The target is a DUF7344 domain-containing protein from Natrialbaceae: MKNEIDDLSPLADAVSGRALDEWLGLLANREMQITLAYLYDHPKTTVNELATAIAGKTAAEEGRIAAESDYDDAYIYLYHSILPRLDDHELLEFDAEEQTVRDVDVPPAIYTVLGIGE

The starting binder is a 123-residue nanobody: EVQLVESGGGLVQPGRSLTLSCAASGFIGGFRNAGWYRQAPGKQRELVAAIYRTKTKYADSVKGRFTISRDNAKNSIYLQMNSLRPEDTALYYCAKSKNRREIPLSPEEYDYWGQGTQVTVSS

The two are predicted to dock like this:
């Protein structure tokens, strides 16, 4: 799936050069983009809510209705990959035991690049 | 691999101000668990300021004069040092901990250290 991000200048201007490389790697993944966009409006949330958002958005982009397998796939990817990665970078707090996300601290330039907010 | 680099040190007269910077590479978050330490010749390394999530802690000797802050986008923390005194003369170190449950208060709890930047306050 193509990345819809057209202008990376706000990010390049806002972050260090080494951090830019890491951010570009994260933003190359569509499910990561959907996750970050959801966190903008819901900075305290759960794995279940995020998985629902990813499954719904992904299915809609493919012109179909989300199935249970879409939710299950999104949940596994969030729990084992996306959220641990964001937590390791201290961009949020992921509690794997409670399956919760809180204390989101994503630079505003990321939301700008994703086309969210002002 | 996380690497920390301090800058902004120098020689200044008493009563003047300096801003120290600490930049991280290999890490893109906002220094949720980080601090500034200093070590004067012949003395033990002592905590100056720490930041833990949204909370800050200062050594009594610098309260009201020093301010720790961070810029998440630049992967940096800062120490604004006002009203400098000769007693503030030391090598200043930036440090980061992977401890995510409590504010790290001792040097042993910090996992990454910079090489230090010298601050000398003298007439």
């Amino acid at each position: 799936m193509k990345n819809e991000i057209d202008d990376l200048s706000p990010l390049a201007d806002a972050v260090s050069g080494r951090a830019l490389d890491e951010w570009l790697g994260l933003l190359a993944n569509r499910e990561m983009q959907i996750t970050l966009a959801y966190l903008y409006d819901h900075p305290k949330t759960t794995v279940n809510e995020l998985a629902t958002a990813i499954a719904g958005k992904t299915a809609a982009e493919e012109g179909r209705i989300a199935a249970e397998s879409d939710y299950d796939d999104a949940y596994i990817y969030l729990y084992h990959s996306i959220l641990p990665r964001l937590d390791d970078h201290e961009l949020l707090e992921f509690d794997a035991e409670e399956q919760t996300v809180r204390d989101v601290d994503v630079p505003p330039a990321i939301y700008t690049v994703l086309g969210i907010g002002e | 691999e996380v690497q920390l680099v301090e800058s902004g040190g120098g020689l200044v007269q008493p009563g003047r101000s300096l801003t120290l910077s600490c930049a991280a590479s290999g890490f893109i978050g906002g220094f949720r668990n980080a601090g500034w330490y200093r070590q004067a010749p012949g003395k033990q390394r002592e905590l100056v300021a720490a930041i833990y999530r949204t909370k800050t802690k200062y050594a009594d000797s610098v309260k009201g004069r020093f301010t720790i802050s961070r810029d998440n986008a630049k992967n940096s923390i800062y120490l604004q040092m006002n009203s400098l005194r000769p007693e503030d003369t030391a090598l200043y170190y930036c440090a980061k901990s992977k401890n995510r449950r409590e504010i790290p208060l001792s040097p042993e709890e910090y996992d990454y250290w910079g090489q230090g930047t010298q601050v000398t306050v003298s007439s």

The site combines a helical patch around the target's Ala19, Trp23 and His89 with an acidic surface that includes Asp87, Asp88, Glu90, Glu93, Asp103 and Asp105. Numbering runs sequentially along each chain, with no antibody scheme. All structures and outcomes here are computed, and none has been confirmed by experiment.

## Mutant 1: G29Y/R32Y/S97F

Problem: True or false: with G29Y/R32Y/S97F, the nanobody is predicted to bind less well than the starting design.

Solution: True. In CDR1, Gly29 makes a backbone hydrogen bond with the target's His89, and Arg32 bonds to the target backbone at Glu90 and Asp103. CDR3's Ser97 only grazes Glu90. The mutant has no reliable pose. Its aromatic rings may crowd these backbone contacts, but no single substitution can be blamed.

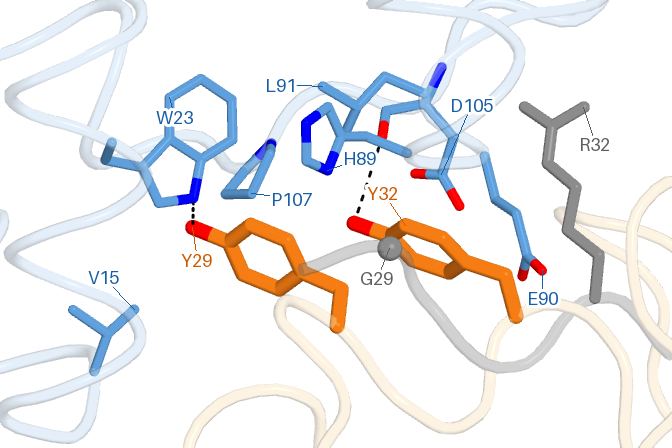
R32Y and G29Y, with old side chains gray, new ones orange, and target residues including His89, Glu90 and Asp105 blue. Each close-up shows one of several predicted models, with close polar atoms joined by dashes; the text follows the consensus of the predictions, so the two can differ.

## Mutant 2: F27S/F31N

Problem: True or false: compared with the current lead, F27S/F31N changes predicted binding very little.

Solution: False; it deteriorates. CDR1's Phe27 rests against the target's His89 and Glu90, while its neighbor Phe31 brushes Glu90. The replacements cannot be placed with confidence, but trading rings for small polar groups plausibly costs packing or loop support.

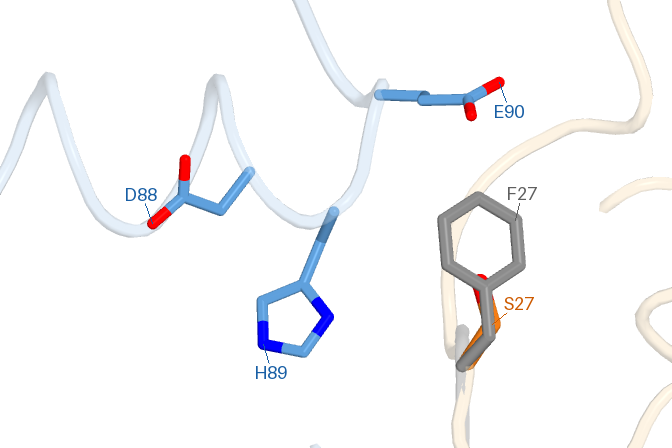
F27S beside the target's Asp88, His89 and Glu90.

## Mutant 3: I28A/R53G/E109D

Problem: Is the I28A/R53G/E109D mutant a weaker or stronger partner for the target?

Solution: Weaker, the prediction suggests. CDR1's Ile28 nestles among the target's Ala19, Glu22, Trp23, His89 and Leu91, and CDR2's Arg53 forms salt bridges with target Glu93 and Asp103. CDR3's Glu109 has no lasting contact. Lost packing or charge pairing could be responsible, though the new pose is uncertain.

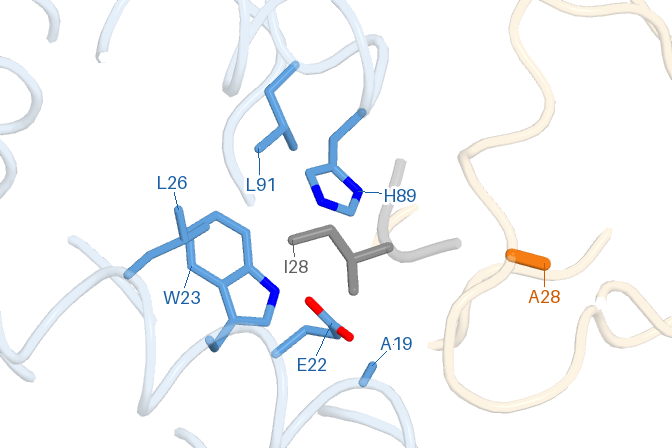
I28A laid onto the lead's pose, near the target's Ala19, Trp23 and His89.

## Mutant 4: G30M

Problem: Is G30M expected to increase affinity for the target?

Solution: No; a decrease is expected. CDR1's Gly30 has no stable target contact and the mutant has no dependable pose, so contacts don't explain this. Perhaps this version of the loop needs glycine's flexibility or small size.

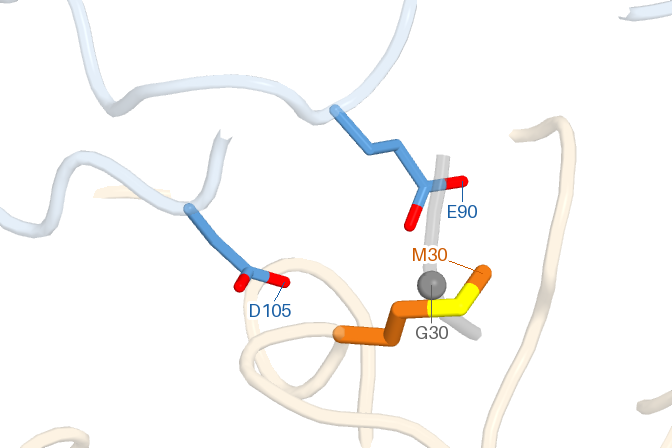
G30M with the target's Glu90 and Asp105.

## Mutant 5: I28T

Problem: Say we put I28T into the binder. Gain, loss, or no real change in binding?

Solution: A predicted loss. Threonine shortens the binder's Ile28 and brings a hydroxyl to a position facing the target's Ala19, Trp23 and Leu91. Its placement is unresolved, but a polar group probably suits this greasy patch poorly.

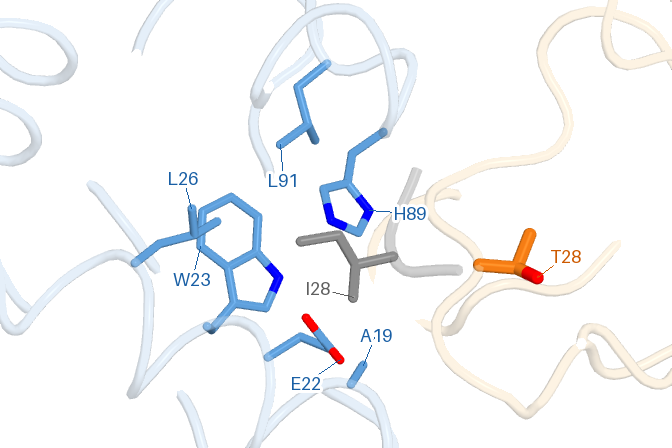
I28T laid onto the lead's pose, near the target's Ala19, Trp23 and Leu91.

## Mutant 6: G29D/N33K

Problem: Is the G29D/N33K mutant worse at binding than the current lead?

Solution: Yes, it is predicted to be worse. In CDR1, Gly29 pairs with the backbone of target His89, and Asn33 just reaches target Glu90. No convincing pose emerges. Aspartate may strain the loop or repel the acidic surface, although the lysine could also contribute.

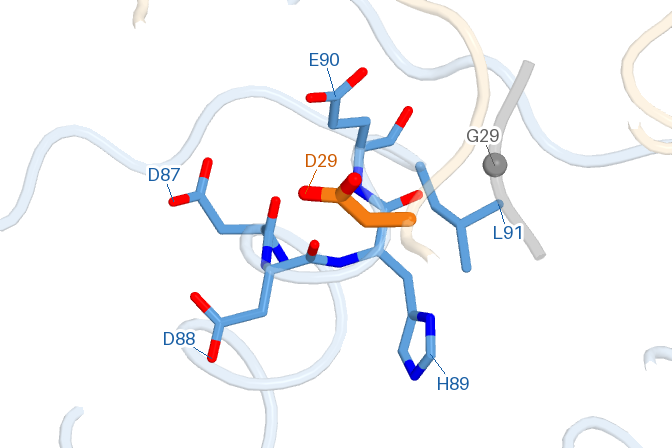
G29D laid onto the lead's pose, beside the target's Asp88, His89 and Glu90.

## Mutant 7: F27L

Problem: True or false: with F27L, the nanobody no longer binds as well as the current lead.

Solution: True, as modelled. Leucine keeps this CDR1 position hydrophobic but removes the ring lying against the target's His89 and Glu90. The new contacts are uncertain, yet the result suggests that a flat aromatic shape matters here.

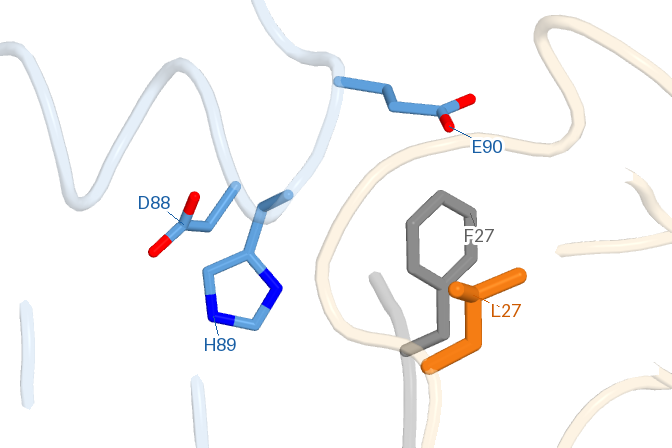
F27L laid onto the lead's pose, with the target's Asp88, His89 and Glu90.

## Mutant 8: R53S/T54D

Problem: True or false: compared with the current lead, R53S/T54D changes predicted binding very little.

Solution: True, so the starting design stays. CDR2's Ser53 gives up arginine's salt bridges to the target's Glu93 and Asp103, and binder position 54 makes no steady contact before or after. The binder's Arg32 also slips off target Leu92. Those bridges seem dispensable, perhaps because repulsion from the target's nearby Arg102 offsets them.

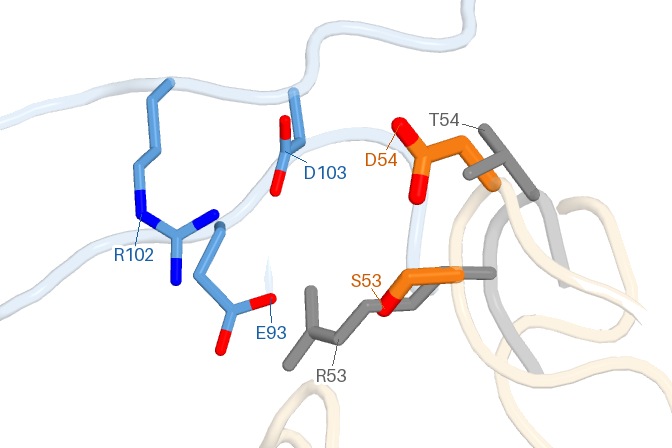
R53S and T54D with the target's Glu93, Arg102 and Asp103.

## Mutant 9: F27T/R53D/R100H

Problem: Does F27T/R53D/R100H make a weaker or stronger partner for the target?

Solution: Weaker, by prediction. CDR3's Arg100 forms salt bridges with the target's Asp87 and Glu90, which a shorter, mostly neutral histidine would struggle to keep. The binder also loses its Phe27 ring and gains an acid, Asp53, at a position facing target Glu93 and Asp103. Any of these could hurt, and the pose is too uncertain to say more.

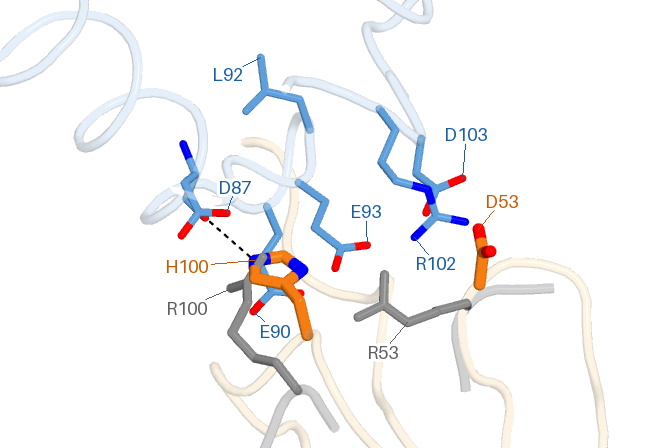
R100H and R53D with the target's Asp87, Glu90, Glu93 and Asp103.

## Mutant 10: I28A/G30M/F31L

Problem: Is I28A/G30M/F31L expected to increase affinity?

Solution: Yes, an increase is expected, and this becomes the current lead. The pose shifts. CDR1's Ala28 covers less of the target than isoleucine, but still packs against Trp23 and His89 and now hydrogen-bonds to both through its backbone. Binder Met30 grazes target Glu90 and Asp105, while Leu31 loses phenylalanine's light touch on Glu90.

The binder's Arg32 and Lys98 gain salt bridges to target Asp105 and Asp88, respectively. Target Glu90 loses its packing with Phe27 and hydrogen bonds with Arg32, but its backbone now bonds to the binder's Arg100.

G30M loses alone, and I28A loses in other company, so context matters. The substitutions may reshape the loop together, though F31L is never tested by itself.

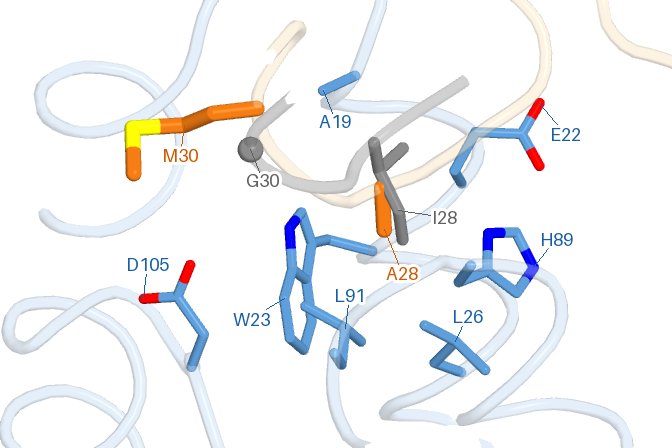
I28A and G30M with the target's Trp23, His89 and Asp105.

## Mutant 11: F27H/R32Y/K96L

Problem: Say we build F27H/R32Y/K96L into this lead. Gain, loss, or no real change in binding?

Solution: A large predicted loss. The binder's Arg32 and Lys96 pair with target Asp105 and Glu90, respectively, while its Phe27 now only skims the helical patch. The mutant cannot be placed reliably. Removing positive charges from an acidic interface is a likely cause, though none is isolated.

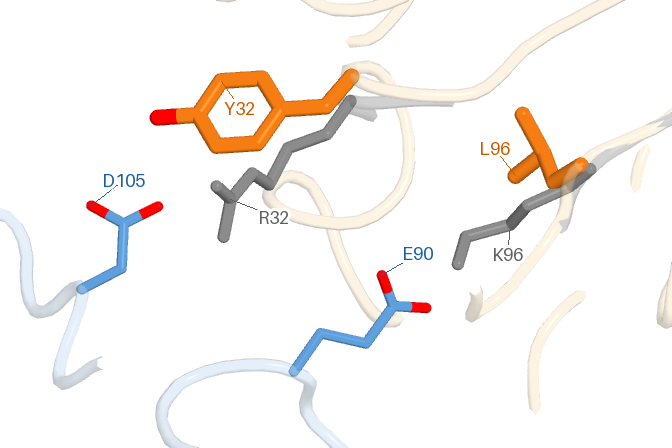
R32Y and K96L laid onto the lead's pose, with the target's Glu90 and Asp105.

## Mutant 12: G26K

Problem: Is the G26K mutant worse at binding than the current lead?

Solution: Yes, far worse in the prediction. CDR1's Gly26 lightly touches the target's Glu22 and His89. Lysine might seem a match for that glutamate, but no credible pose results. The loop may lack room, or need a backbone shape that favors glycine.

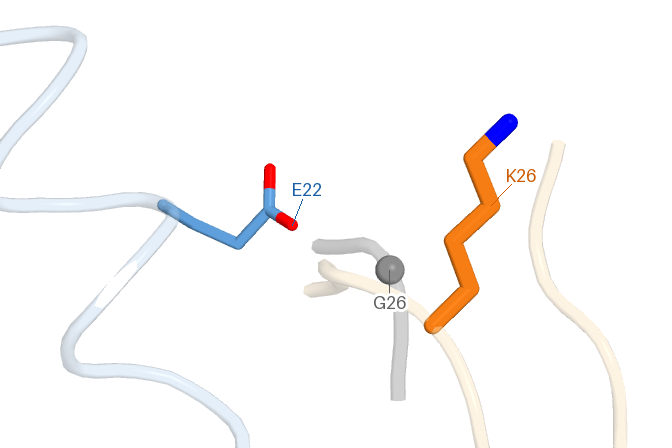
G26K laid onto the lead's pose, beside the target's Glu22.

## Mutant 13: G29W

Problem: True or false: with G29W, the nanobody is predicted to bind less well than the current lead.

Solution: True, by a wide margin. The binder's Gly29 still bonds backbone to backbone with target His89, and tryptophan's placement is unresolved. Together with the tyrosine and aspartate mutants, this suggests that the close approach leaves little room for a side chain.

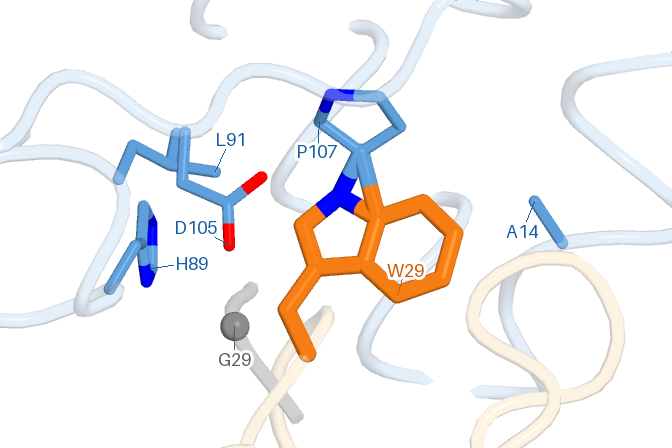
G29W with the target's His89, Leu91, Asp105 and Pro107.

## Mutant 14: G26A

Problem: True or false: G26A changes the current lead's predicted binding very little.

Solution: False; it deteriorates sharply. Adding just a methyl group to the binder's Gly26 leaves no trustworthy pose. Its faint contacts with target Glu22 and His89 hardly explain that. Since alanine and lysine both fare badly, glycine's backbone freedom is probably what counts.

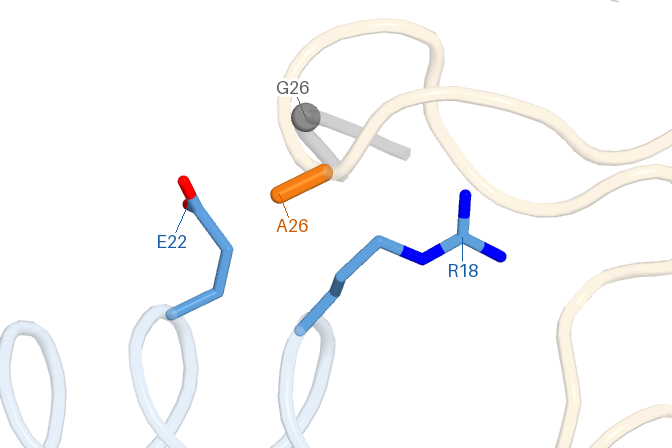
G26A near the target's Arg18 and Glu22.

## Mutant 15: S97T/K98R

Problem: Is the S97T/K98R mutant a weaker or stronger partner for the target?

Solution: Stronger, the prediction suggests, and both substitutions carry forward. In CDR3, Thr97 grazes target Glu90 just as serine does. Arg98 keeps lysine's salt bridge to target Asp88 and adds hydrogen bonds to the backbone of Asp87 and Asp88. The binder's Met30 also settles against target Pro107. Arginine's broad, donor-rich tip may explain the gain, but threonine's share is unknown.

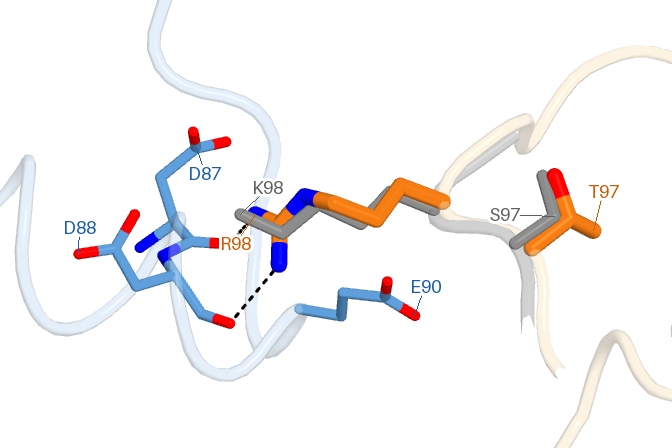
K98R and S97T with the target's Asp87, Asp88 and Glu90.

## Mutant 16: R101I

Problem: Is R101I expected to increase affinity?

Solution: No; a decrease is expected. CDR3's Arg101 forms a salt bridge with target Glu93, whereas isoleucine finds no steady partner. The binder's Arg98 also loses its bond to the backbone of target Asp88. The bridge seems worth keeping despite the target's nearby Arg102.

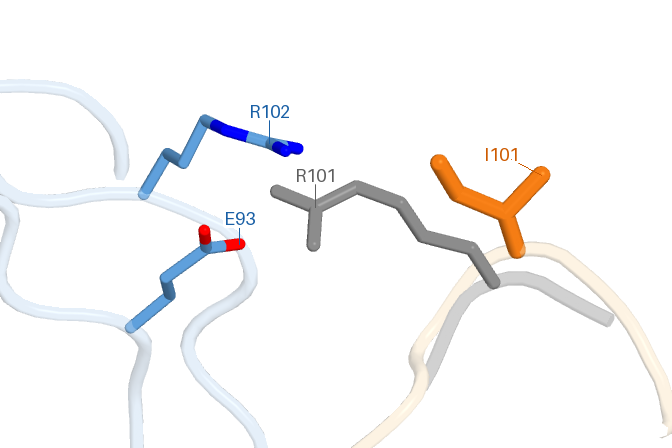
R101I with the target's Glu93 and Arg102.

## Mutant 17: A28I/M30R/R98Y

Problem: Say we introduce A28I/M30R/R98Y. Gain, loss, or no real change in binding?

Solution: A large computed loss. Each binder residue replaced has a job: Ala28 meets target Trp23 and His89, Met30 rests on target Pro107, and Arg98 holds target Asp87 and Asp88. The new contacts are unclear. Isoleucine may no longer fit the shifted loop, arginine may suit the proline poorly, and tyrosine cannot form a salt bridge.

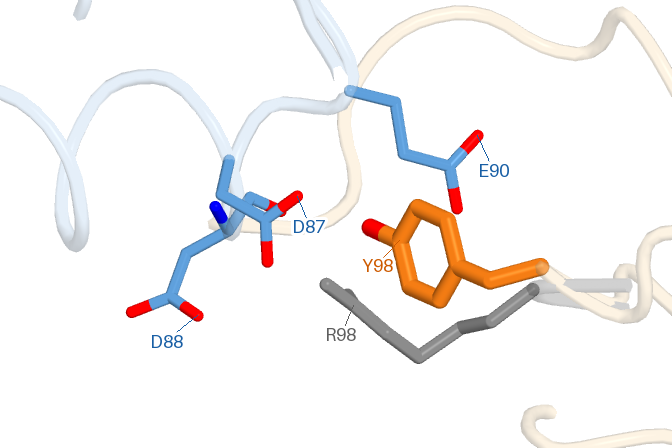
R98Y laid onto the lead's pose, with the target's Asp87, Asp88 and Glu90.

## Mutant 18: Y52N

Problem: Is the Y52N mutant worse at binding than the current lead?

Solution: No, it is predicted to be better, and it takes the lead. Neither tyrosine nor asparagine at this CDR2 position contacts the target steadily, so the effect is presumably indirect. The binder's Ser25 now packs against target Arg18. Its Arg100 trades a bond to the backbone of target Asp103 for a salt bridge with Asp87 and packing against Glu90.

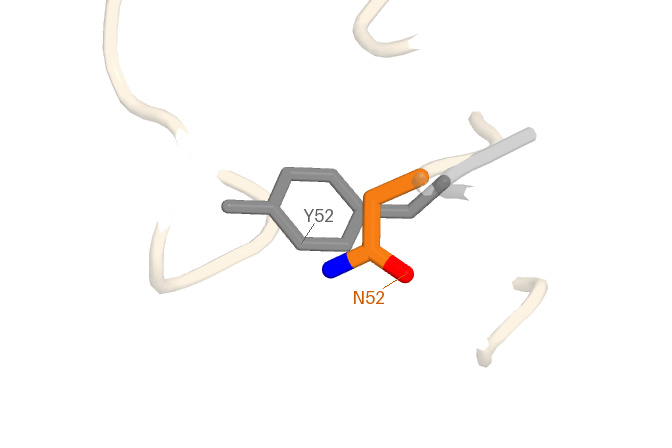
Y52N, with no target residue close enough to draw.

## What this target wants

The best design overall is mutant 18: EVQLVESGGGLVQPGRSLTLSCAASGFAGMLRNAGWYRQAPGKQRELVAAINRTKTKYADSVKGRFTISRDNAKNSIYLQMNSLRPEDTALYYCAKTRNRREIPLSPEEYDYWGQGTQVTVSS

It carries I28A/G30M/F31L/Y52N/S97T/K98R and is predicted to bind far better than the start, with moderate confidence in the modelled interface.

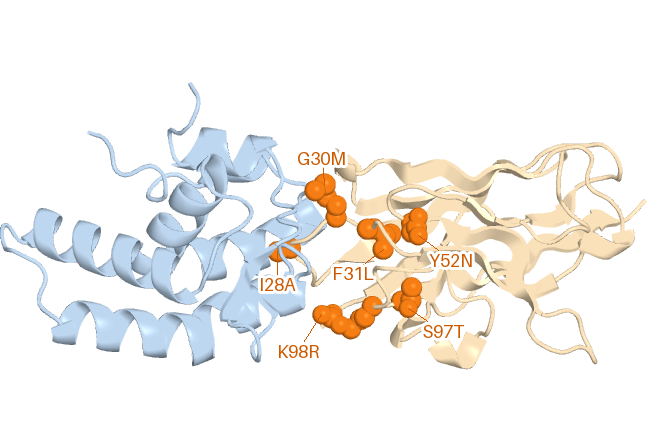
The final complex, with the target pale blue, the binder pale orange, and side chains that differ from the start as orange spheres.

At the target's Trp23 and His89, the predictions favor a CDR1 that brings its backbone close. In the binder, that means glycine at 26 and 29, phenylalanine at 27, and a small Ala28 accompanied by the hydrophobic Met30 and Leu31. Met30 covers target Pro107, while nearby framework residues meet target Arg18.

Across the acidic surface, they favor long, positive side chains. The binder's Arg32 pairs with target Asp105, Lys96 with Glu90, Arg98 with Asp88 and Glu90, Arg100 with Asp87, and Arg101 with Glu93, though only Arg101 is tested alone. In CDR2, asparagine is preferred to tyrosine at 52, and Arg53 appears dispensable in the starting pose, although it ends up paired with target Asp105.

The predictions argue against replacing the binder's Gly26, Gly29 or Phe27, putting polar threonine at 28, or stripping positive charge from CDR1 and CDR3. They also caution against judging binder positions 28 and 30 apart from their neighbors.